Mutating a minibinder against yeast eIF4E

The target is eukaryotic translation initiation factor 4E from Saccharomycetales: MSVEEVSKKFEENVSVDDTTATPKTVLSDSAHFDVKHPLNTKWTLWYTKPAVDKSESWSDLLRPVTSFQTVEEFWAIIQNIPEPHELPLKSDYHVFRNDVRPEWEDEANAKGGKWSFQLRGKGADIDELWLRTLLAVIGETIDEDDSQINGVVLSIRKGGNKFALWTKSEDKEPLLRIGGKFKQVLKLTDDGHLEFFPHSSANGRHPQPSITL

The starting minibinder is: MRLEDADTSIFPVKLKDGRRYAFAVFRSGDKLYTALLNLDRNVVELAFDPGYKPVELTLEEAEELIELAKEEERR

Co-folded model of the target and the binder:
């Protein structure tokens, strides 16, 4: 699935909804039905498409799709793009703060790392877990005090799908709090499922996690 | 008691304007739903089905979600 296919599906679906839909779920206060709910920060959704041709450059594969800064915009986006289970192998979704590129070379990311979770077994509901992760991130509940989270990445891979929370720093106390909350978001009760990898460790051939939860 | 605690998760939300909200993710039957809860007014403002289409909750479902969200705030 290409960036253009994801973007085109979004554009087509949004224009159809303009004429007919009103939320039917506000039961006690219809006067607030149209009030926007501003998120704490602005976020950008990015998509990395699988390479089809070896001549494709990095800039051809990773593209911004759209930005959002309200709960309403967030839900409009997610109802109009493919769900994680529909995505092709070697593709990614990235949801990052608007000023931050989803690349470790970005100044905001360079001194940090990622909490990595690899989905296991056929019982895991990737769509639910991704939604839970997005809600916790955009709601600012994973890291309320330190603003350490720069973004989150969904990766579709043959060896196992992955979620990664990208952080601003490697500061251990915030990382442990964030990892603990991420474990709760993912419904993890056992140890050993979350691994933190500093971006600086990407220079090694077989990077080892610096923290495991 | 309509919603099981094991099937419902509450995520407090920081909005820019300081209003007290939470997201809820819950199952009814085999279907996964999401909702936006106003904790100042004790109402469910928005709810969506698995296709992210708007849905109406029963009063019982809405009351249970608000109660769970207030319990989560107290933790």
């Amino acid at each position: 699935m290409s960036v253009e296919e994801v973007s085109k599906k979004f554009e087509e679906n949004v224009s159809v909804d303009d004429t007919t839909a009103t939320p039917k779920t506000v039961l006690s206060d219809s006067a607030h039905f149209d009030v926007k709910h501003p998120l704490n920060t602005k976020w950008t959704l990015w998509y990395t498409k699988p390479a089809v041709d070896k001549s494709e450059s990095w800039s051809d594969l990773l593209r911004p799709v759209t930005s959002f800064q309200t709960v309403e915009e967030f839900w409009a986006i997610i109802q109009n793009i493919p769900e994680p289970h529909e995505l092709p192998l070697k593709s990614d979704y990235h949801v990052f703060r608007n000023d931050v590129r989803p690349e470790w070379e970005d100044e905001a990311n360079a001194k940090g790392g990622k909490w990595s979770f690899q989905l296991r077994g056929k019982g895991a509901d990737i769509d639910e877990l991704w939604l839970r992760t997005l809600l916790a991130v955009i709601g600012e509940t994973i890291d309320e005090d330190d603003s350490q989270i720069n973004g989150v990445v969904l990766s579709i891979r043959k060896g196992g799908n992955k979620f990664a929370l990208w952080t601003k720093s490697e500061d251990k106390e915030p990382l442990l709090r964030i990892g603990g909350k991420f474990k709760q978001v993912l419904k993890l009760t056992d140890d050993g499922h979350l691994e933190f990898f500093p971006h600086s460790s990407a220079n090694g051939r077989h990077p080892q996690p610096s923290i495991t939860l | 008691m309509r919603l099981e605690d094991a099937d419902t998760s509450i995520f407090p939300v920081k909005l820019k304007d300081g209003r007290r909200y939470a997201f809820a993710v819950f199952r009814s039957g085999d279907k996964l739903y999401t909702a936006l809860l106003n904790l100042d007014r004790n109402v469910v403002e928005l709810a969506f089905d698995p296709g992210y289409k708007p849905v109406e909750l029963t009063l019982e479902e809405a009351e249970e979600l608000i109660e769970l969200a207030k319990e989560e705030e107290r933790r």

All structures and outcomes here come from computation, and no affinity has been measured.

It seems that L15M/K16M/P54S, placed in the starting design, is inconsequential for predicted binding. Binder residue 15 stays against target H37 while trading target L39 for V71, and S54 only grazes the target. M16 loses target N40 but keeps the backbone hydrogen bond with target P38, which needs no particular side chain and may explain the tolerance. The starting design remains the incumbent.

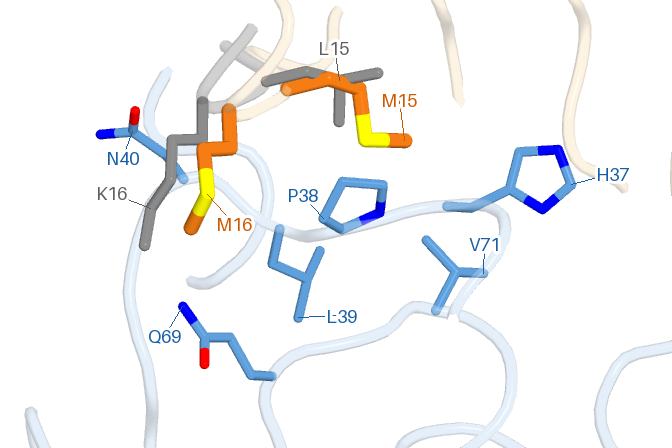
L15M/K16M near target H37, P38, L39, N40 and V71, with old side chains gray, new ones orange and target residues blue. Each close-up shows one of several predicted models, with close polar atoms joined by dashes; the description keeps to bonds found in a majority of the models.

Here's what V13I does to this binder: it raises predicted affinity. Both side chains lie against target G139, but the binder settles differently, adding contacts from its F11 to target L135 and its K14 to target N40. The extra methyl group probably helps by adjusting how this loop and its neighbors sit. This mutant becomes the incumbent.

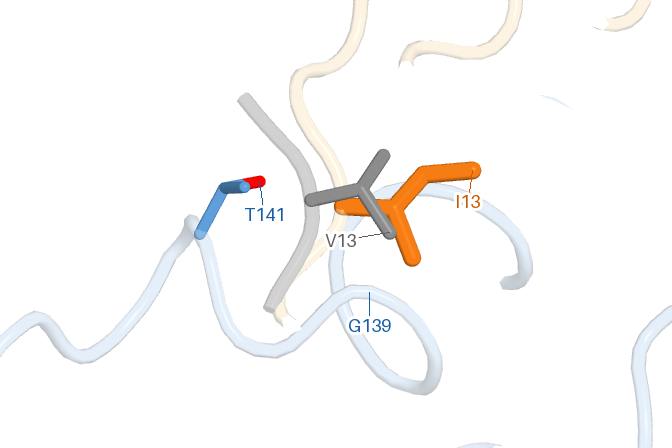
V13I beside target G139 and T141.

If the incumbent is given R19S, it is expected to bind less strongly. The loop arginine hydrogen-bonds to the backbone of target K36, and serine, presumably too short to reach, finds no lasting partner. New contacts appear elsewhere as the binder shifts, but they apparently don't compensate.

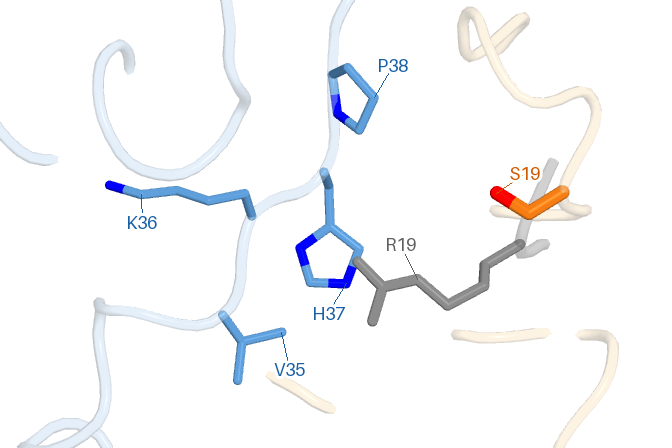
R19S near target V35, K36, H37 and P38.

Binding is modelled for Y21F/F23Q/E45D, and the combination hurts it. F21, lacking a hydroxyl, loses the hydrogen bond to target H37, while D45 keeps its own. Q23 hydrogen-bonds to target W75 but gives up the ring's packing against target V71, W75, L135 and I138. A polar amide seems a poor match for that greasy patch, though its effect isn't isolated.

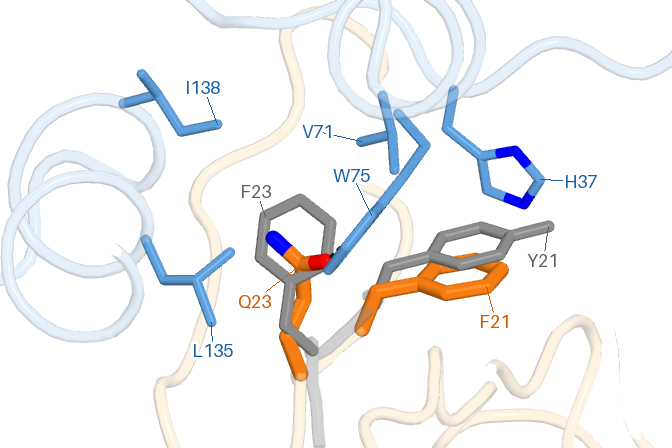
Y21F/F23Q with target H37, V71, W75, L135 and I138.

F23L/L32R/L46I appears unfavorable to predicted binding. L23 still reaches target W75 and L135 but not V71 or I138, and I46 loses target F33. R32 gains salt bridges to target E83 and D125, so the likely reading is that new charge pairs don't repay the lost hydrophobic packing.

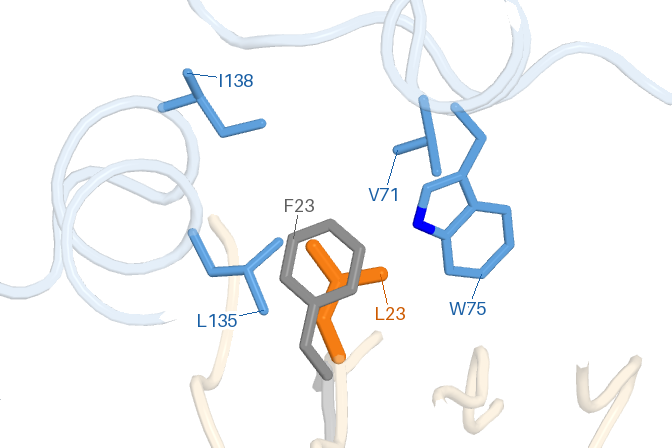
F23L against target V71, W75, L135 and I138.

What I13V/S28A/L68E does is lower the computed affinity. Binder positions 28 and 68 have no stable target contact before or after, while V13 only brushes target G139 and T141. The binder moves, and its R19 lets go of target K36. This fits the earlier benefit of isoleucine, although the other mutations could affect the fold.

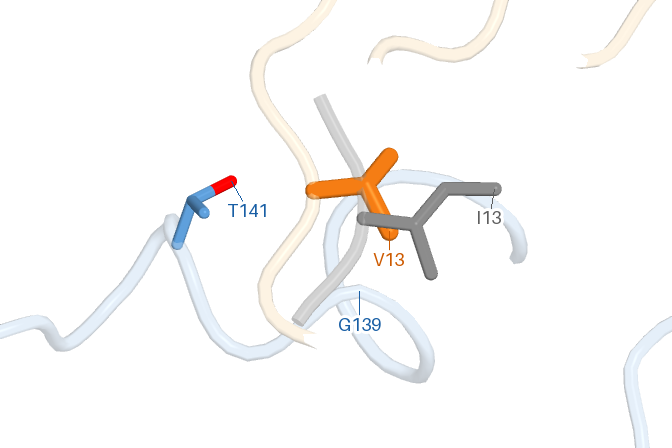
I13V beside target G139 and T141.

With K16I/T34S/L59A, the binder is predicted to bind much less strongly. I16 keeps its backbone bond and adds target L39, S34 hydrogen-bonds to target W75, and A59 in the helix loses target T25. Those local changes hardly explain so large a drop. Lost packing at binder F11, P12 and K14 may contribute.

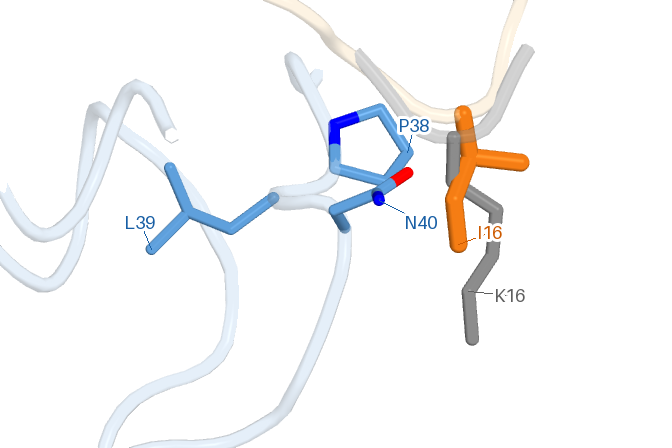
K16I alongside target P38, L39 and N40.

Evaluating L15R/V44A/Y52F shows it badly hurting modelled binding. F52 adds contacts with target W75 and L131, and A44 gives up only glancing ones. However, R15 moves from target H37 to P38, and binder K16 loses its backbone pairing with that proline. Disrupting this loop plausibly outweighs the added packing.

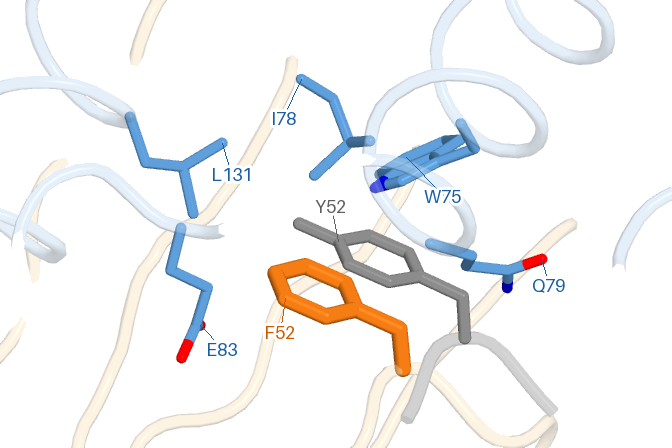
Y52F among target W75, I78, Q79 and L131.

It seems that K16R/E45I/P54V is strongly unfavorable to predicted binding. R16 retains the backbone bond to target P38, and V54 stays off the target. I45 rests against target H37 but cannot hydrogen-bond through its side chain as glutamate does. That may be part of the cost, along with packing lost at binder F11, P12 and K14 as the binder shifts.

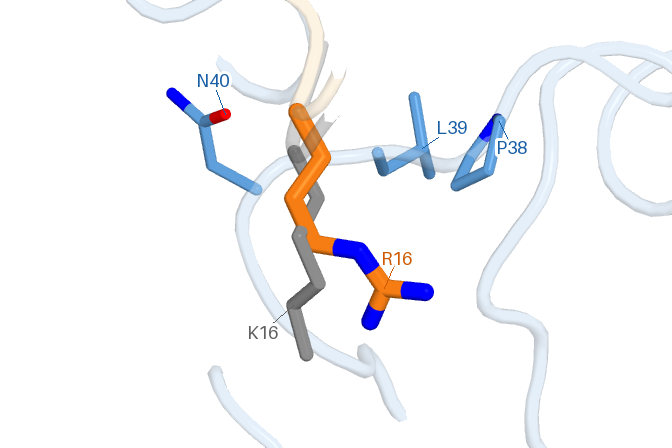
K16R alongside target P38, L39 and N40.

Here's what F11A does: it sharply lowers predicted affinity. The phenylalanine, on the binder's first strand, lies across target R132, L135, A136 and V185, whereas alanine merely skims target T141. Because this is a single mutation, it is good evidence that the patch needs a large hydrophobic side chain to cover it.

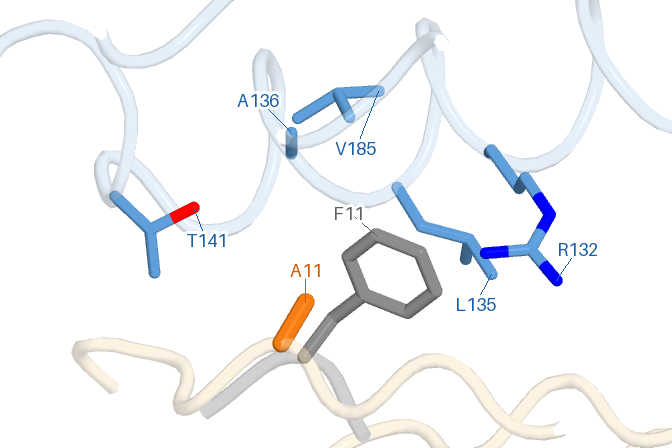
F11A with target R132, L135, A136, T141 and V185.

If the incumbent takes E45L/L46I/L57M, it is expected to bind far more weakly. L45 replaces the hydrogen bond to target H37 with simple packing, I46 leaves target F33 and W75, and M57 scarcely reaches the target. Binder R19 also loses its hydrogen bond. Both mutants with a hydrophobic residue 45 fare badly, suggesting that the histidine prefers a polar partner there.

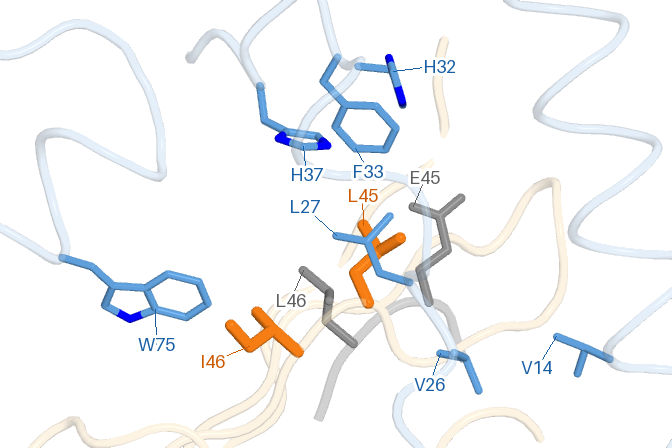
E45L/L46I near target L27, F33, H37 and W75.

Binding is computed for F11V/P12Q/P54H, and it suffers greatly. V11 keeps target R132, L135 and A136 but falls short of V185. Q12 exchanges packing on target T141 for a backbone hydrogen bond, and H54 makes no lasting contact. Given the alanine result, shrinking F11 is the leading suspect.

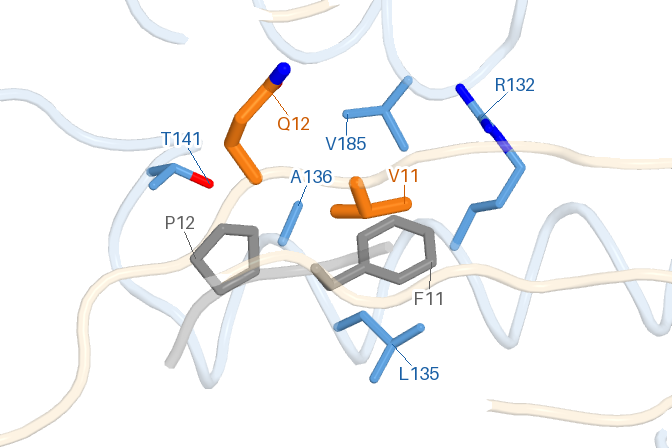
F11V/P12Q with target R132, L135, A136, T141 and V185.

K16G/F23Y/L46Q looks unfavorable to predicted binding. Y23 touches the same target residues as phenylalanine, G16 keeps only its backbone bond, and Q46 is left just brushing target W75. Lost packing, a floppier loop or a hydroxyl in a nonpolar patch could each be responsible.

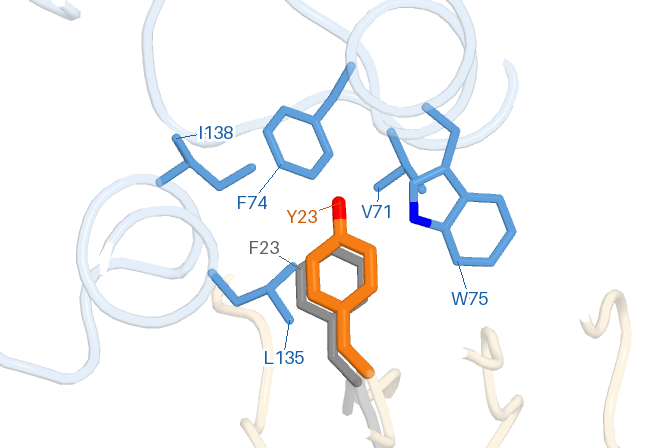
F23Y against target V71, F74, W75, L135 and I138.

As for P50E, it leaves computed affinity about unchanged. The loop proline has no stable target contact and the glutamate only fleetingly meets target E83, so there is probably little to gain or lose. The incumbent still carries only V13I.

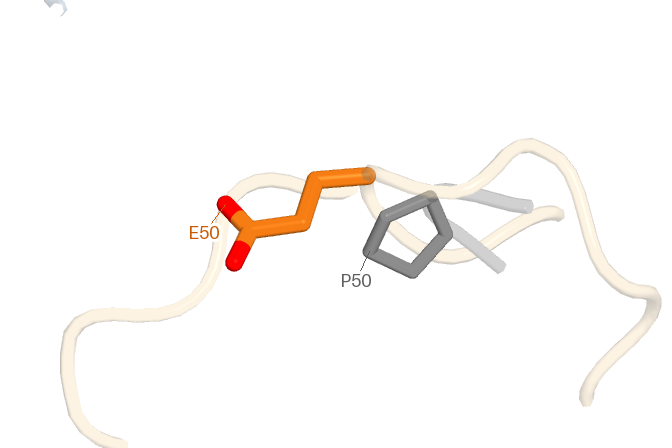
P50E, with no target residue near enough to draw.

Given V43E/L46A/P50E, the binder is predicted to bind more strongly. Neither glutamate holds a target contact. A46 sits against target L27 instead of F33 and W75, and that tryptophan now meets binder T34 rather than L36. These contacts don't clearly explain the gain. P50E alone is neutral, which points toward V43E, L46A or the combination. All three mutations enter the incumbent.

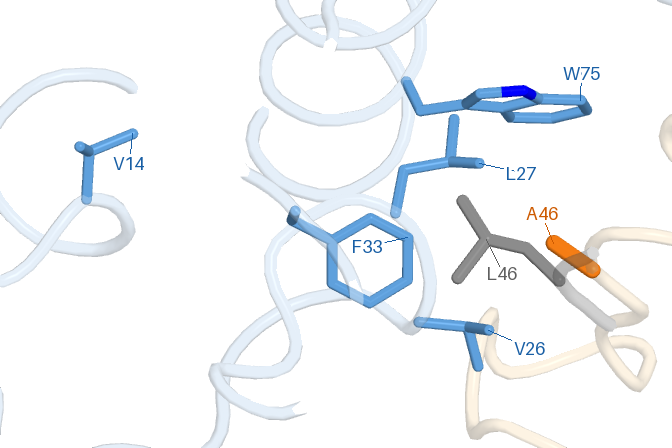
L46A near target V26, L27, F33 and W75.

Modelling D7W/T34F/F48T shows it hurting binding severely. W7 trades a salt bridge with target K187 for contacts with target E128. F34 puts a bulky ring against target W75 and Q79, while T48 replaces aromatic packing on target V26 and W75 with a hydrogen bond to the tryptophan and contact with target F33. The binder shifts and its K14 and K16 lose target N40, so the damage may extend beyond the mutated sites. The incumbent stays.

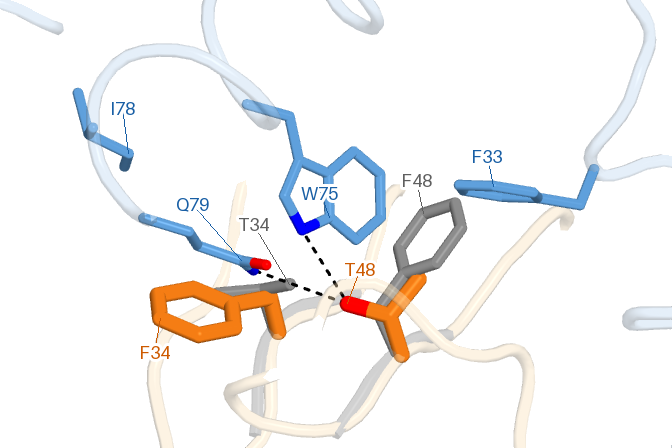
T34F/F48T near target F33, W75, I78 and Q79, with the old binder laid onto the new pose.

The best design overall carries V13I/V43E/L46A/P50E. It has a confidently modelled interface and is predicted to bind far better than the start: MRLEDADTSIFPIKLKDGRRYAFAVFRSGDKLYTALLNLDRNEVEAAFDEGYKPVELTLEEAEELIELAKEEERR

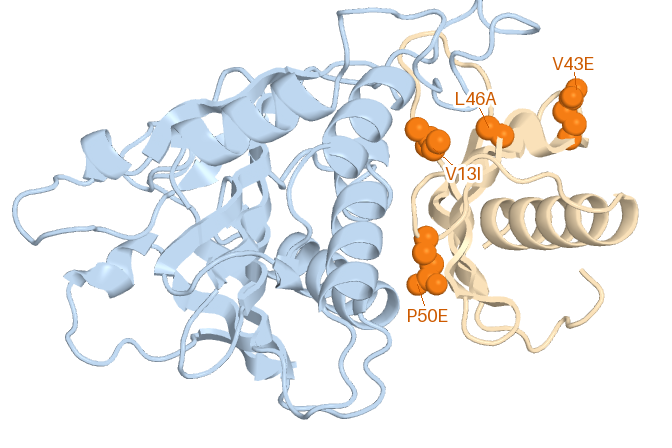
The final complex, with the target pale blue, the binder pale orange and side chains that differ from the start as orange spheres.

For this target, the predictions favor two phenylalanine anchors: binder F11 over target R132, L135, A136 and V185, and, on less direct evidence, binder F23 over target V71, W75, L135 and I138. They favor isoleucine at binder position 13, in a loop whose K14 and K16 pair backbone to backbone with target G139, N40 and P38. They also favor polar partners nearby, with binder R19 reaching the backbone of target K36 and binder Y21 and E45 hydrogen-bonding to target H37.

Around target W75, the best model uses binder T34 and the aromatic F48 and Y52, while position 46 can be as small as alanine. Binder D7 and R27 supply salt bridges. The clearest things to avoid are shrinking F11 and shortening R19. The combined mutants also argue against replacing F23, making residue 45 hydrophobic, or accepting new contacts at the expense of the loop's backbone pairing.